Researcher: The target is the coil containing protein from unclassified Caudoviricetes: MTTHHKRHTQELAAEKWIIDLPDGAKFPKVDQVFNISGNPVSWSYQQAVNDDGDLVVDFGLDEVSGIVEYTYETDGGSDVDPVVGQEGGTINVHIHQYNGVDGPK

The starting minibinder is: PPMEYYIFLYYLEQGDVDSAAEFALEYGSSYEFLNWIIFARDNAPSGLIREILEKVYDKYMELKKAR

Predicted complex (target, then binder):
Amino acid sequence: MTTHHKRHTQELAAEKWIIDLPDGAKFPKVDQVFNISGNPVSWSYQQAVNDDGDLVVDFGLDEVSGIVEYTYETDGGSDVDPVVGQEGGTINVHIHQYNGVDGPK
Amino acid sequence: PPMEYYIFLYYLEQGDVDSAAEFALEYGSSYEFLNWIIFARDNAPSGLIREILEKVYDKYMELKKAR
């Protein structure tokens, strides 16, 4: 698996930002949301994948514009690399892998 | 996490790709599926569950497109 870091700019305010992903992309995840001026924000959102495989960032009833940094993974071949990023301060709260943060066990 | 997530985890622990994907499509919302996958991936203790998650993701998208 190869991890790709990308950014999407949503200039037209919308309740949902639709982000096209390349064929074969998996596990999309929002990393950080910024306002249109480029400052980090802590807006509430949900994320999903629609029927076309696009990453959807859903702000509910709020029509907003701004910037999102996101990741997705693609197959780089038959080998599965450890996809262990250091998990810090994401918009979504999640349990860090204690062992992954400490390195080799 | 909702109770449906624990059923999803049960299928993952059994390596049951088809049941996990079918369950997520039928009983999870689209938002819950992506969150369940991300949570399981980030908290997976081994590469085995990651391999299963890759297959579940592919199967879910296949089923979703077929609806």
């Amino acid at each position: 698996m190869t991890t790709h870091h990308k950014r999407h700019t949503q200039e037209l305010a919308a309740e949902k930002w639709i982000i096209d992903l390349p064929d074969g992309a998996k596990f999309p995840k929002v990393d950080q949301v910024f306002n249109i001026s480029g400052n980090p924000v802590s807006w509430s959102y949900q994320q999903a994948v629609n029927d076309d495989g696009d990453l959807v960032v859903d702000f509910g009833l709020d029509e907003v514009s701004g910037i999102v940094e996101y990741t997705y993974e693609t197959d780089g071949g038959s080998d599965v690399d450890p996809v262990v990023g250091q998990e810090g301060g994401t918009i979504n709260v999640h349990i860090h892998q204690y062992n992954g943060v400490d390195g080799p066990k | 996490p909702p109770m449906e997530y624990y059923i999803f985890l049960y299928y993952l622990e059994q390596g049951d790709v088809d049941s996990a994907a079918e369950f997520a499509l039928e009983y999870g919302s689209s938002y819950e599926f992506l969150n369940w996958i991300i949570f399981a991936r980030d908290n997976a203790p081994s590469g085995l569950i990651r391999e299963i998650l890759e297959k579940v993701y592919d199967k879910y998208m296949e089923l979703k497109k077929a609806r």

Modeller: Every structure and binding effect here is a computational prediction, not an experimental measurement.

Researcher: With the starting design as the reference, the first trial changes binder Phe39 to Val and Tyr57 to Ala. What happens?

Modeller: It is predicted to bind much worse. Tyr57, on helix 4, lies against target Lys26, Phe27 and Pro28, while Phe39 has no stable partner. The variant has no reliable placement, possibly because alanine cannot cover that patch, though neither edit is isolated.

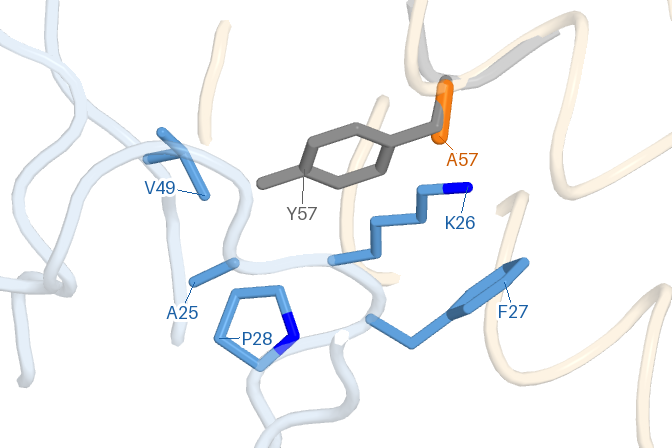
Tyr57 to Ala near target Lys26, Phe27 and Pro28, with the old side chain gray, the new orange and target residues blue. The close-ups each come from a single predicted structure, whose polar contacts are dashed; a bond that most other predictions lack is treated as absent in the text.

Researcher: And Phe39 to Tyr alone?

Modeller: This is predicted to be tolerated, with no real gain. The binder shifts, bringing Tyr39 against target Tyr98, Pro45 against target Asn92 and Ile49 against target Ile91. Extra contacts evidently need not help, and the reference stays.

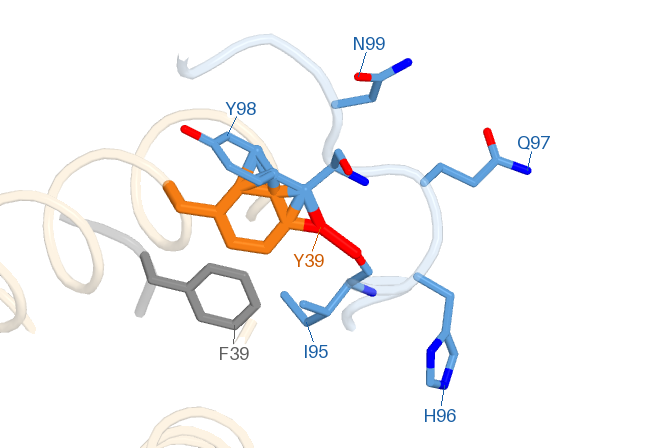
Phe39 to Tyr near target Tyr98.

Researcher: What about Ile37 to Phe with Tyr57 to Glu?

Modeller: Predicted affinity decreases sharply. Both original residues touch target Phe27, and the variant finds no dependable binding position. A bulkier residue at 37 might crowd that ring, and glutamate would be a poor hydrophobic partner.

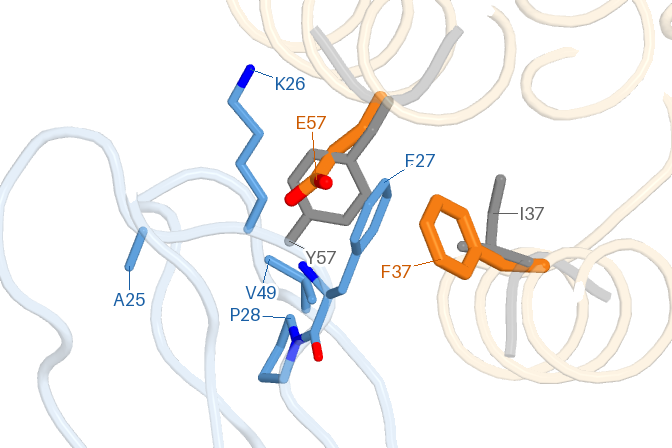
Ile37 to Phe and Tyr57 to Glu near target Phe27 and Pro28, overlaid on the earlier pose.

Researcher: Binder Asp58 to Ala?

Modeller: That is expected to hurt. The aspartate forms a salt bridge with target Lys26, which alanine cannot do, and the binder's placement becomes uncertain. The charge pair probably helps anchor helix 4.

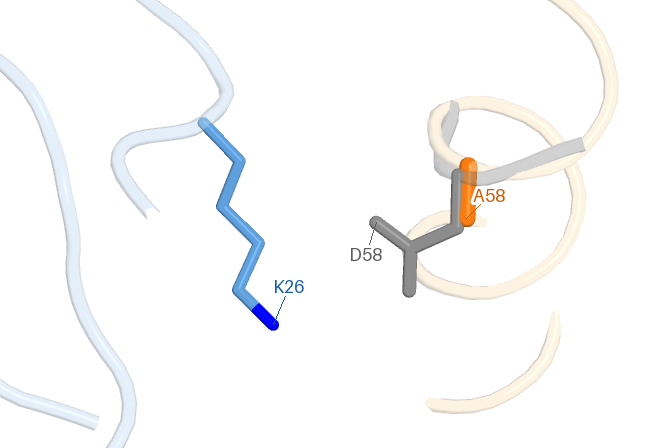
Binder Asp58 to Ala near target Lys26.

Researcher: How do Tyr31 to Asp and Lys64 to Tyr fare?

Modeller: They are predicted to be very damaging. Tyr31, on helix 3, covers target Gln46, Gln47 and Ala48 and hydrogen-bonds to the target's Asp58, which an aspartate could repel. Tyrosine at 64 cannot replace the salt bridge to target Asp51. No convincing complex emerges, and either edit could be responsible.

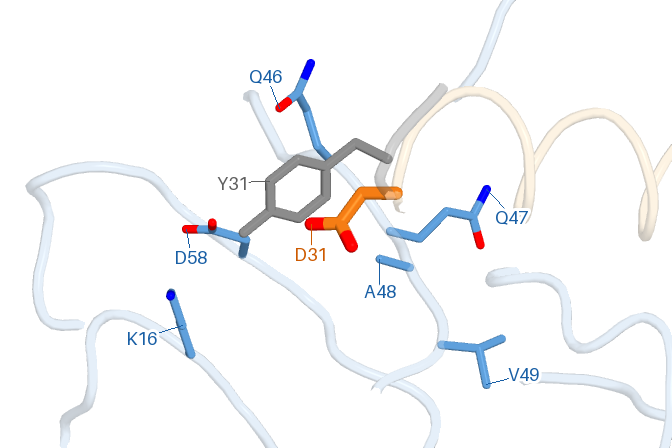
Tyr31 to Asp near target Gln46, Gln47 and Asp58, overlaid on the earlier pose.

Researcher: Take Tyr31 to Val, Arg41 to Glu, Asn43 to Tyr and Leu53 to Phe.

Modeller: This set is predicted to diminish binding greatly, leaving no trustworthy pose. Valine lacks the ring and hydroxyl of Tyr31, and glutamate reverses the charge that pairs with target Glu73. Asn43 has no regular contact and Leu53 only grazes target Phe27, but the blame cannot be divided.

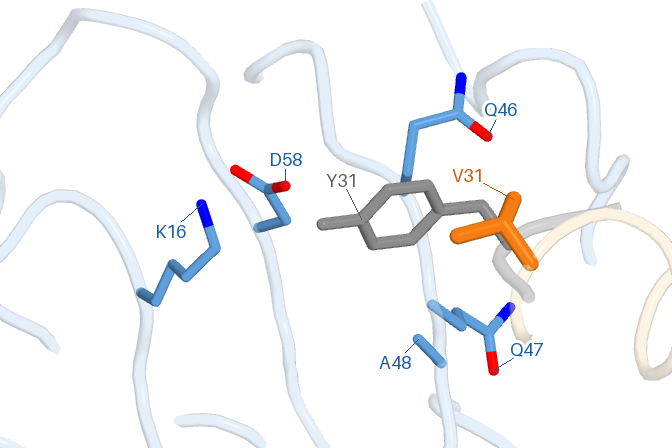
Tyr31 to Val near target Gln46, Gln47 and Asp58.

Researcher: What of Arg41 to Lys with Tyr57 to Trp?

Modeller: The pair is predicted to bind better, and becomes the reference. Lys41 preserves the contacts with target Phe27 and Glu73. Trp57 still covers target Lys26, Phe27 and Pro28 and also reaches Val49, so its larger ring may contribute. Elsewhere, binder Arg50 pairs with Glu73 and Leu53 settles against Phe27.

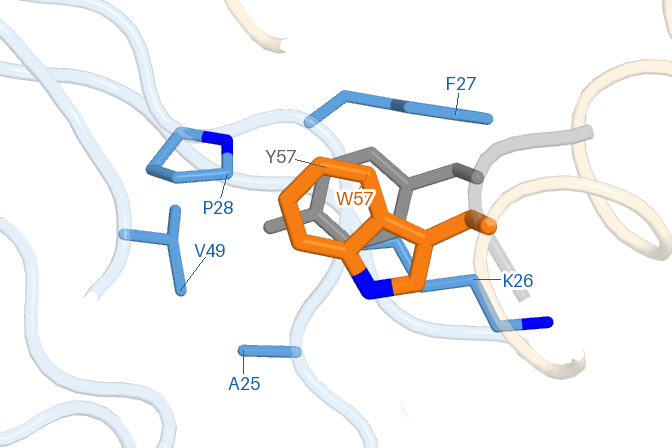
Tyr57 to Trp near target Phe27, Pro28 and Val49.

Researcher: Ile37 to Glu with Lys64 to His?

Modeller: Expect a large drop in predicted affinity. Glutamate would put a charge beside target Phe27, and histidine, shorter and mostly neutral, is a doubtful partner for target Asp51. These are inferences, since the binding position is unresolved.

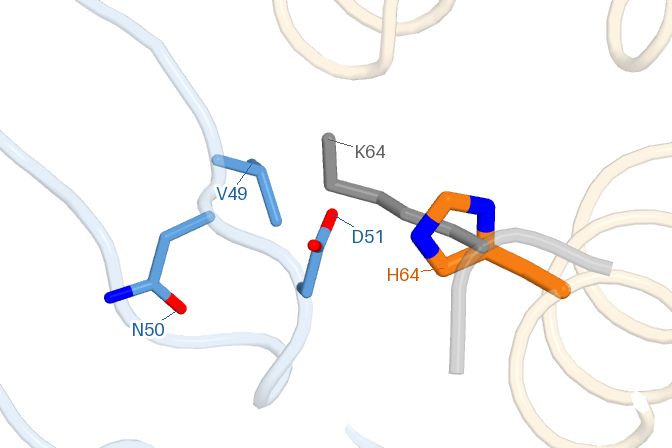
Lys64 to His near target Asn50 and Asp51.

Researcher: And Ile37 to Asn by itself?

Modeller: It is predicted to bind worse. Asparagine still touches target Phe27, but a polar amide probably suits that ring less than isoleucine does. Binder Asp42 also loses its salt bridge to target Lys29.

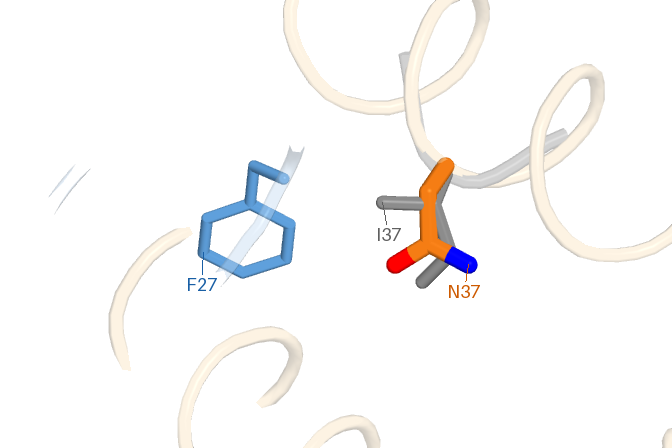
Ile37 to Asn near target Phe27.

Researcher: What do Ile38 to Leu and Lys64 to Arg do?

Modeller: They are predicted to boost binding greatly, and both enter the reference. The pose shifts, and Leu38 touches target Phe27 as well as Lys29. Arg64 keeps the contacts with target Asn50 and Asp51, salt bridge included, and adds a hydrogen bond to the backbone of Val49. Leucine's different branching and arginine's extra donors could both matter.

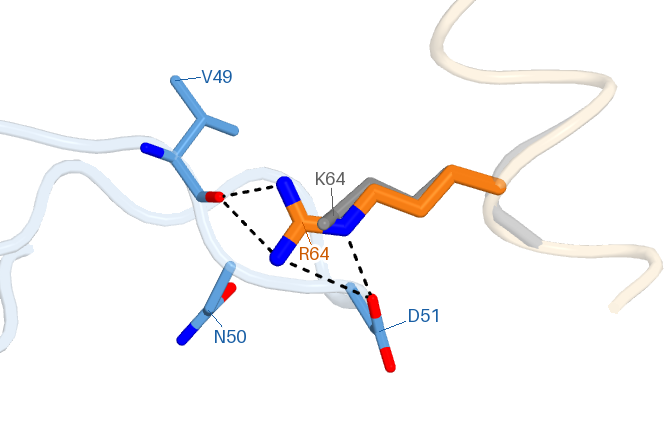
Lys64 to Arg near target Val49, Asn50 and Asp51, with the old binder overlaid on the new pose.

Researcher: Consider Leu25 to Ile, Ile37 to Val, Leu38 to Lys and Arg50 to Leu.

Modeller: Predicted affinity decreases steeply. Lys38 loses hold of target Phe27 and Lys29, perhaps repelled by the latter. The binder moves and its Asp42 bridge to Lys29 breaks. Val37 still meets Phe27, position 50 gives up a faint touch on target Met1, and position 25 stays off the interface.

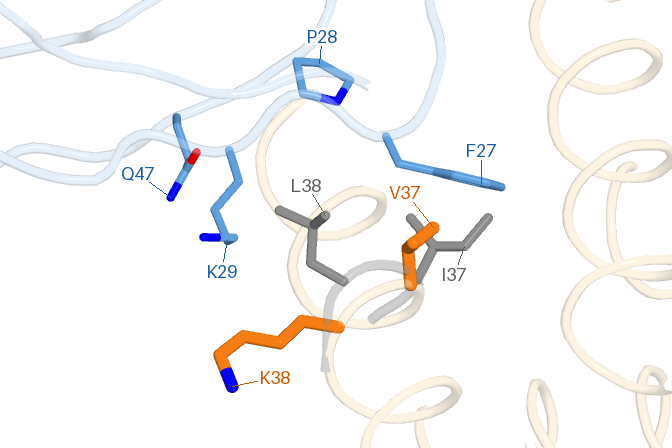
Leu38 to Lys and Ile37 to Val near target Phe27 and Lys29.

Researcher: Ser30 to Pro?

Modeller: This edit is expected to help, and is carried forward. Serine only brushes target Ala48 and Val49, and proline, in a shifted pose, lightly touches Gln47 too. Such faint contacts explain little, though proline may stiffen the start of helix 3.

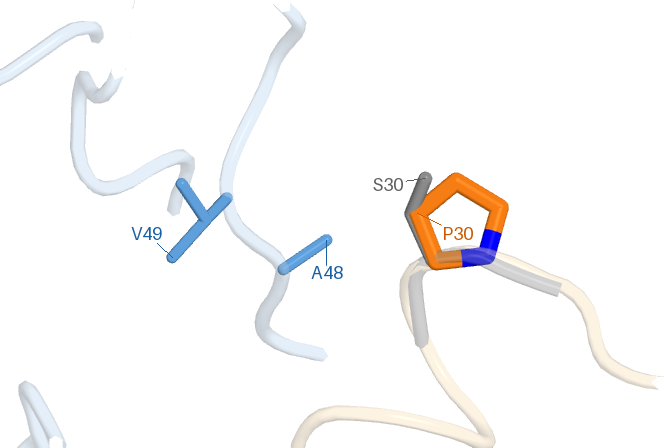
Ser30 to Pro near target Ala48 and Val49.

Researcher: How about Leu34 to Asp, Ile37 to Val, Phe39 to Leu and Arg64 to Glu?

Modeller: The combination is predicted to be highly damaging. Asp34 gains a hydrogen bond to target Gln47 but loses leucine's hydrophobic contacts with Pro28 and Val49. Glu64 replaces a salt bridge with like charges at target Asp51. Both are plausible causes, while Val37 keeps touching target Phe27 and Leu39 has no partner.

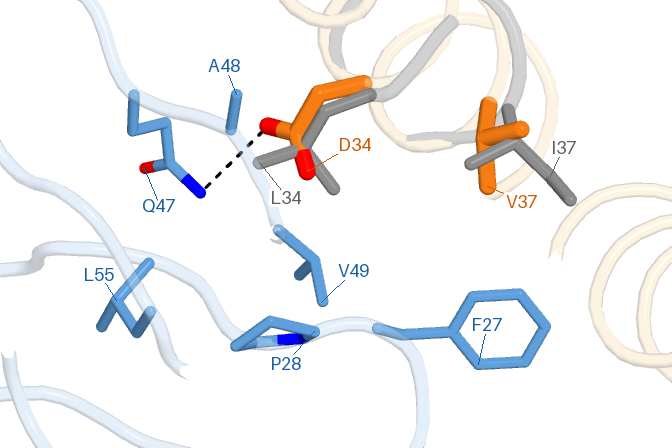
Leu34 to Asp and Ile37 to Val near target Phe27, Pro28, Gln47 and Val49.

Researcher: And Glu4 to Lys, Ala40 to Val, Glu54 to Pro and Val56 to Ala?

Modeller: Together they are predicted to be advantageous, so all four join the reference. Only position 54 contacts the target. Glutamate touches target Met1 and Phe27 but lies near the negative Asp75, whereas proline rests against Lys26 and Phe27. Relieving that repulsion may help, though the edit is not isolated. Binder Arg50 loses its bridge to target Glu73.

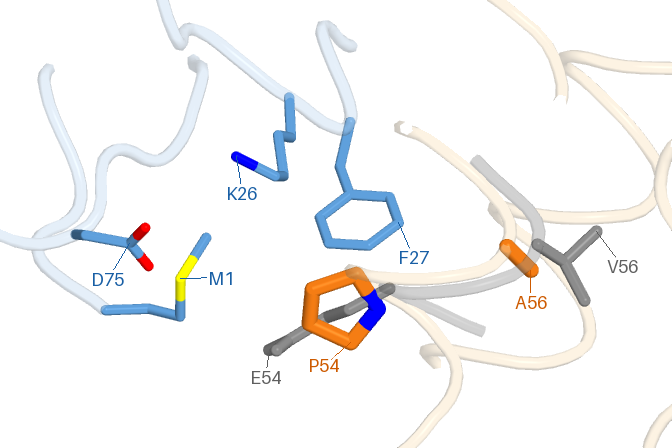
Glu54 to Pro and Val56 to Ala, with target Lys26, Phe27 and Asp75.

Researcher: Tyr31 to Arg, Phe39 to Tyr, Pro54 to Ala and Arg64 to Ser?

Modeller: This variant is predicted to bind worse. In a shifted pose, Arg31 holds only target Gln46, Ala54 loses target Phe27, and Ser64 keeps just a hydrogen bond to target Asp51. Tyr39 makes no lasting contact. Binder Arg50 regains target Glu73, apparently too little to compensate.

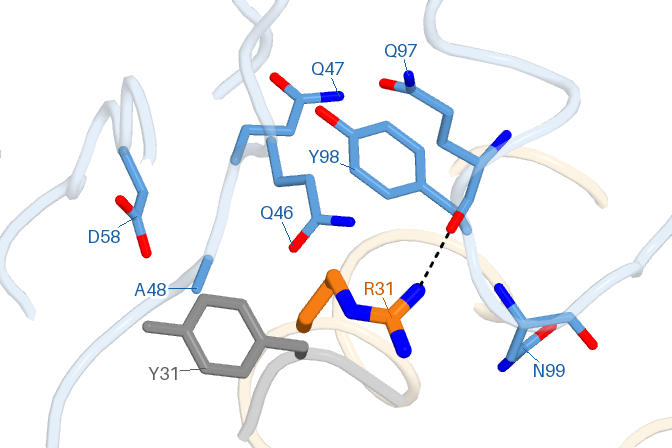
Tyr31 to Arg near target Gln46, Gln47 and Asp58.

Researcher: What about binder Asp58 to Gly?

Modeller: Predicted affinity decreases. The salt bridge to target Lys26 disappears, although binder Pro54 picks up target Met1. Glycine may loosen the helix, but alanine is also predicted to hurt here, which points to the missing charge.

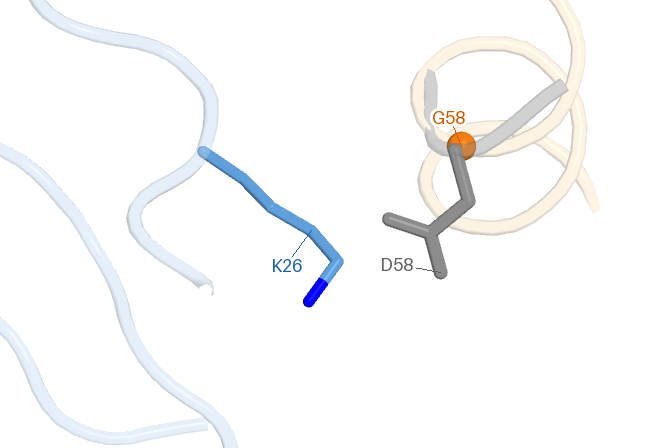
Binder Asp58 to Gly near target Lys26.

Researcher: And Pro30 to Ser, Glu32 to Asp, Lys41 to Arg and Pro54 to Glu?

Modeller: These are expected to hurt. Glu54 again approaches target Asp75, and Arg41, though still paired with target Glu73, sits near the positive Lys29. Ser30 loses a light touch on target Gln47, and Asp32 has no partner. The like charges may contribute, despite binder Arg50 recovering its bridge to Glu73.

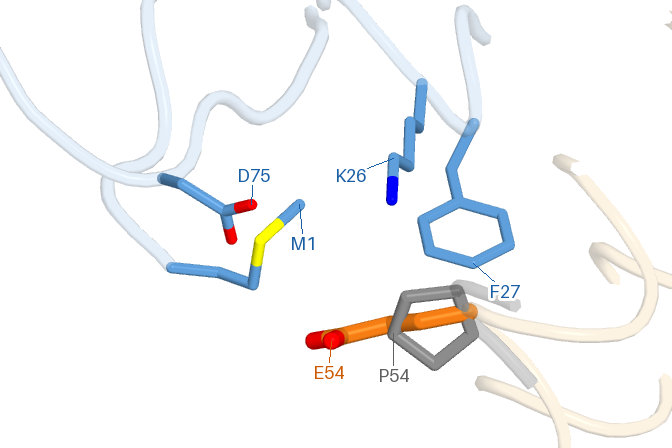
Pro54 to Glu near target Phe27 and Asp75.

Researcher: Phe39 to Ala with Arg67 to Tyr?

Modeller: They are predicted to diminish binding severely, with no credible placement. Tyrosine cannot maintain Arg67's salt bridge to target Asp51. Phe39 has no consistent target contact, so any cost there might involve the binder's own fold.

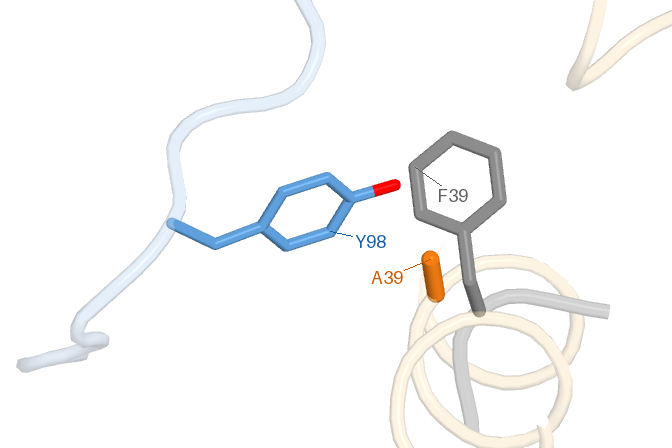
Phe39 to Ala near target Tyr98.

Researcher: Which design is best overall?

Modeller: The standing reference, which is predicted to bind much better than the start, with a confidently modelled interface. It carries Glu4 to Lys, Ser30 to Pro, Ile38 to Leu, Ala40 to Val, Arg41 to Lys, Glu54 to Pro, Val56 to Ala, Tyr57 to Trp and Lys64 to Arg.

Its sequence is: PPMKYYIFLYYLEQGDVDSAAEFALEYGSPYEFLNWILFVKDNAPSGLIREILPKAWDKYMELRKAR

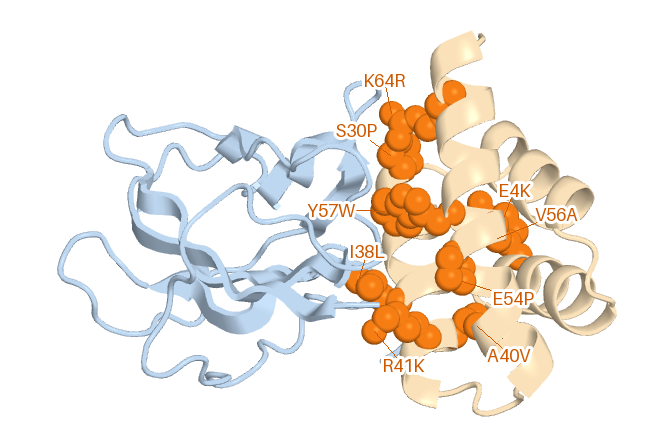
The final complex, with the target pale blue, the binder pale orange and changed side chains as orange spheres.

Researcher: So what does this target want from a binder?

Modeller: The predictions favor hydrophobic cover from helices 3 and 4 over target Phe27, Pro28 and Val49, supplied by binder Leu34, Ile37, Leu38, Leu53, Pro54, Trp57 and Met61. They also favor Tyr31 lying across target Gln46 to Ala48 and hydrogen-bonding to the target's Asp58, with proline just before it.

Around that core, they favor complementary charges: binder Lys41 for target Glu73, binder Asp42 for target Lys29, binder Asp58 for target Lys26, and binder Arg64 and Arg67 for target Asp51.

They disfavor a polar residue at binder position 37 and losing the acid at 58. On evidence from combined edits only, they also argue against charges at 34 or 38, losing the aromatic rings at 31 or 57, and acids at 41, 54 or 64.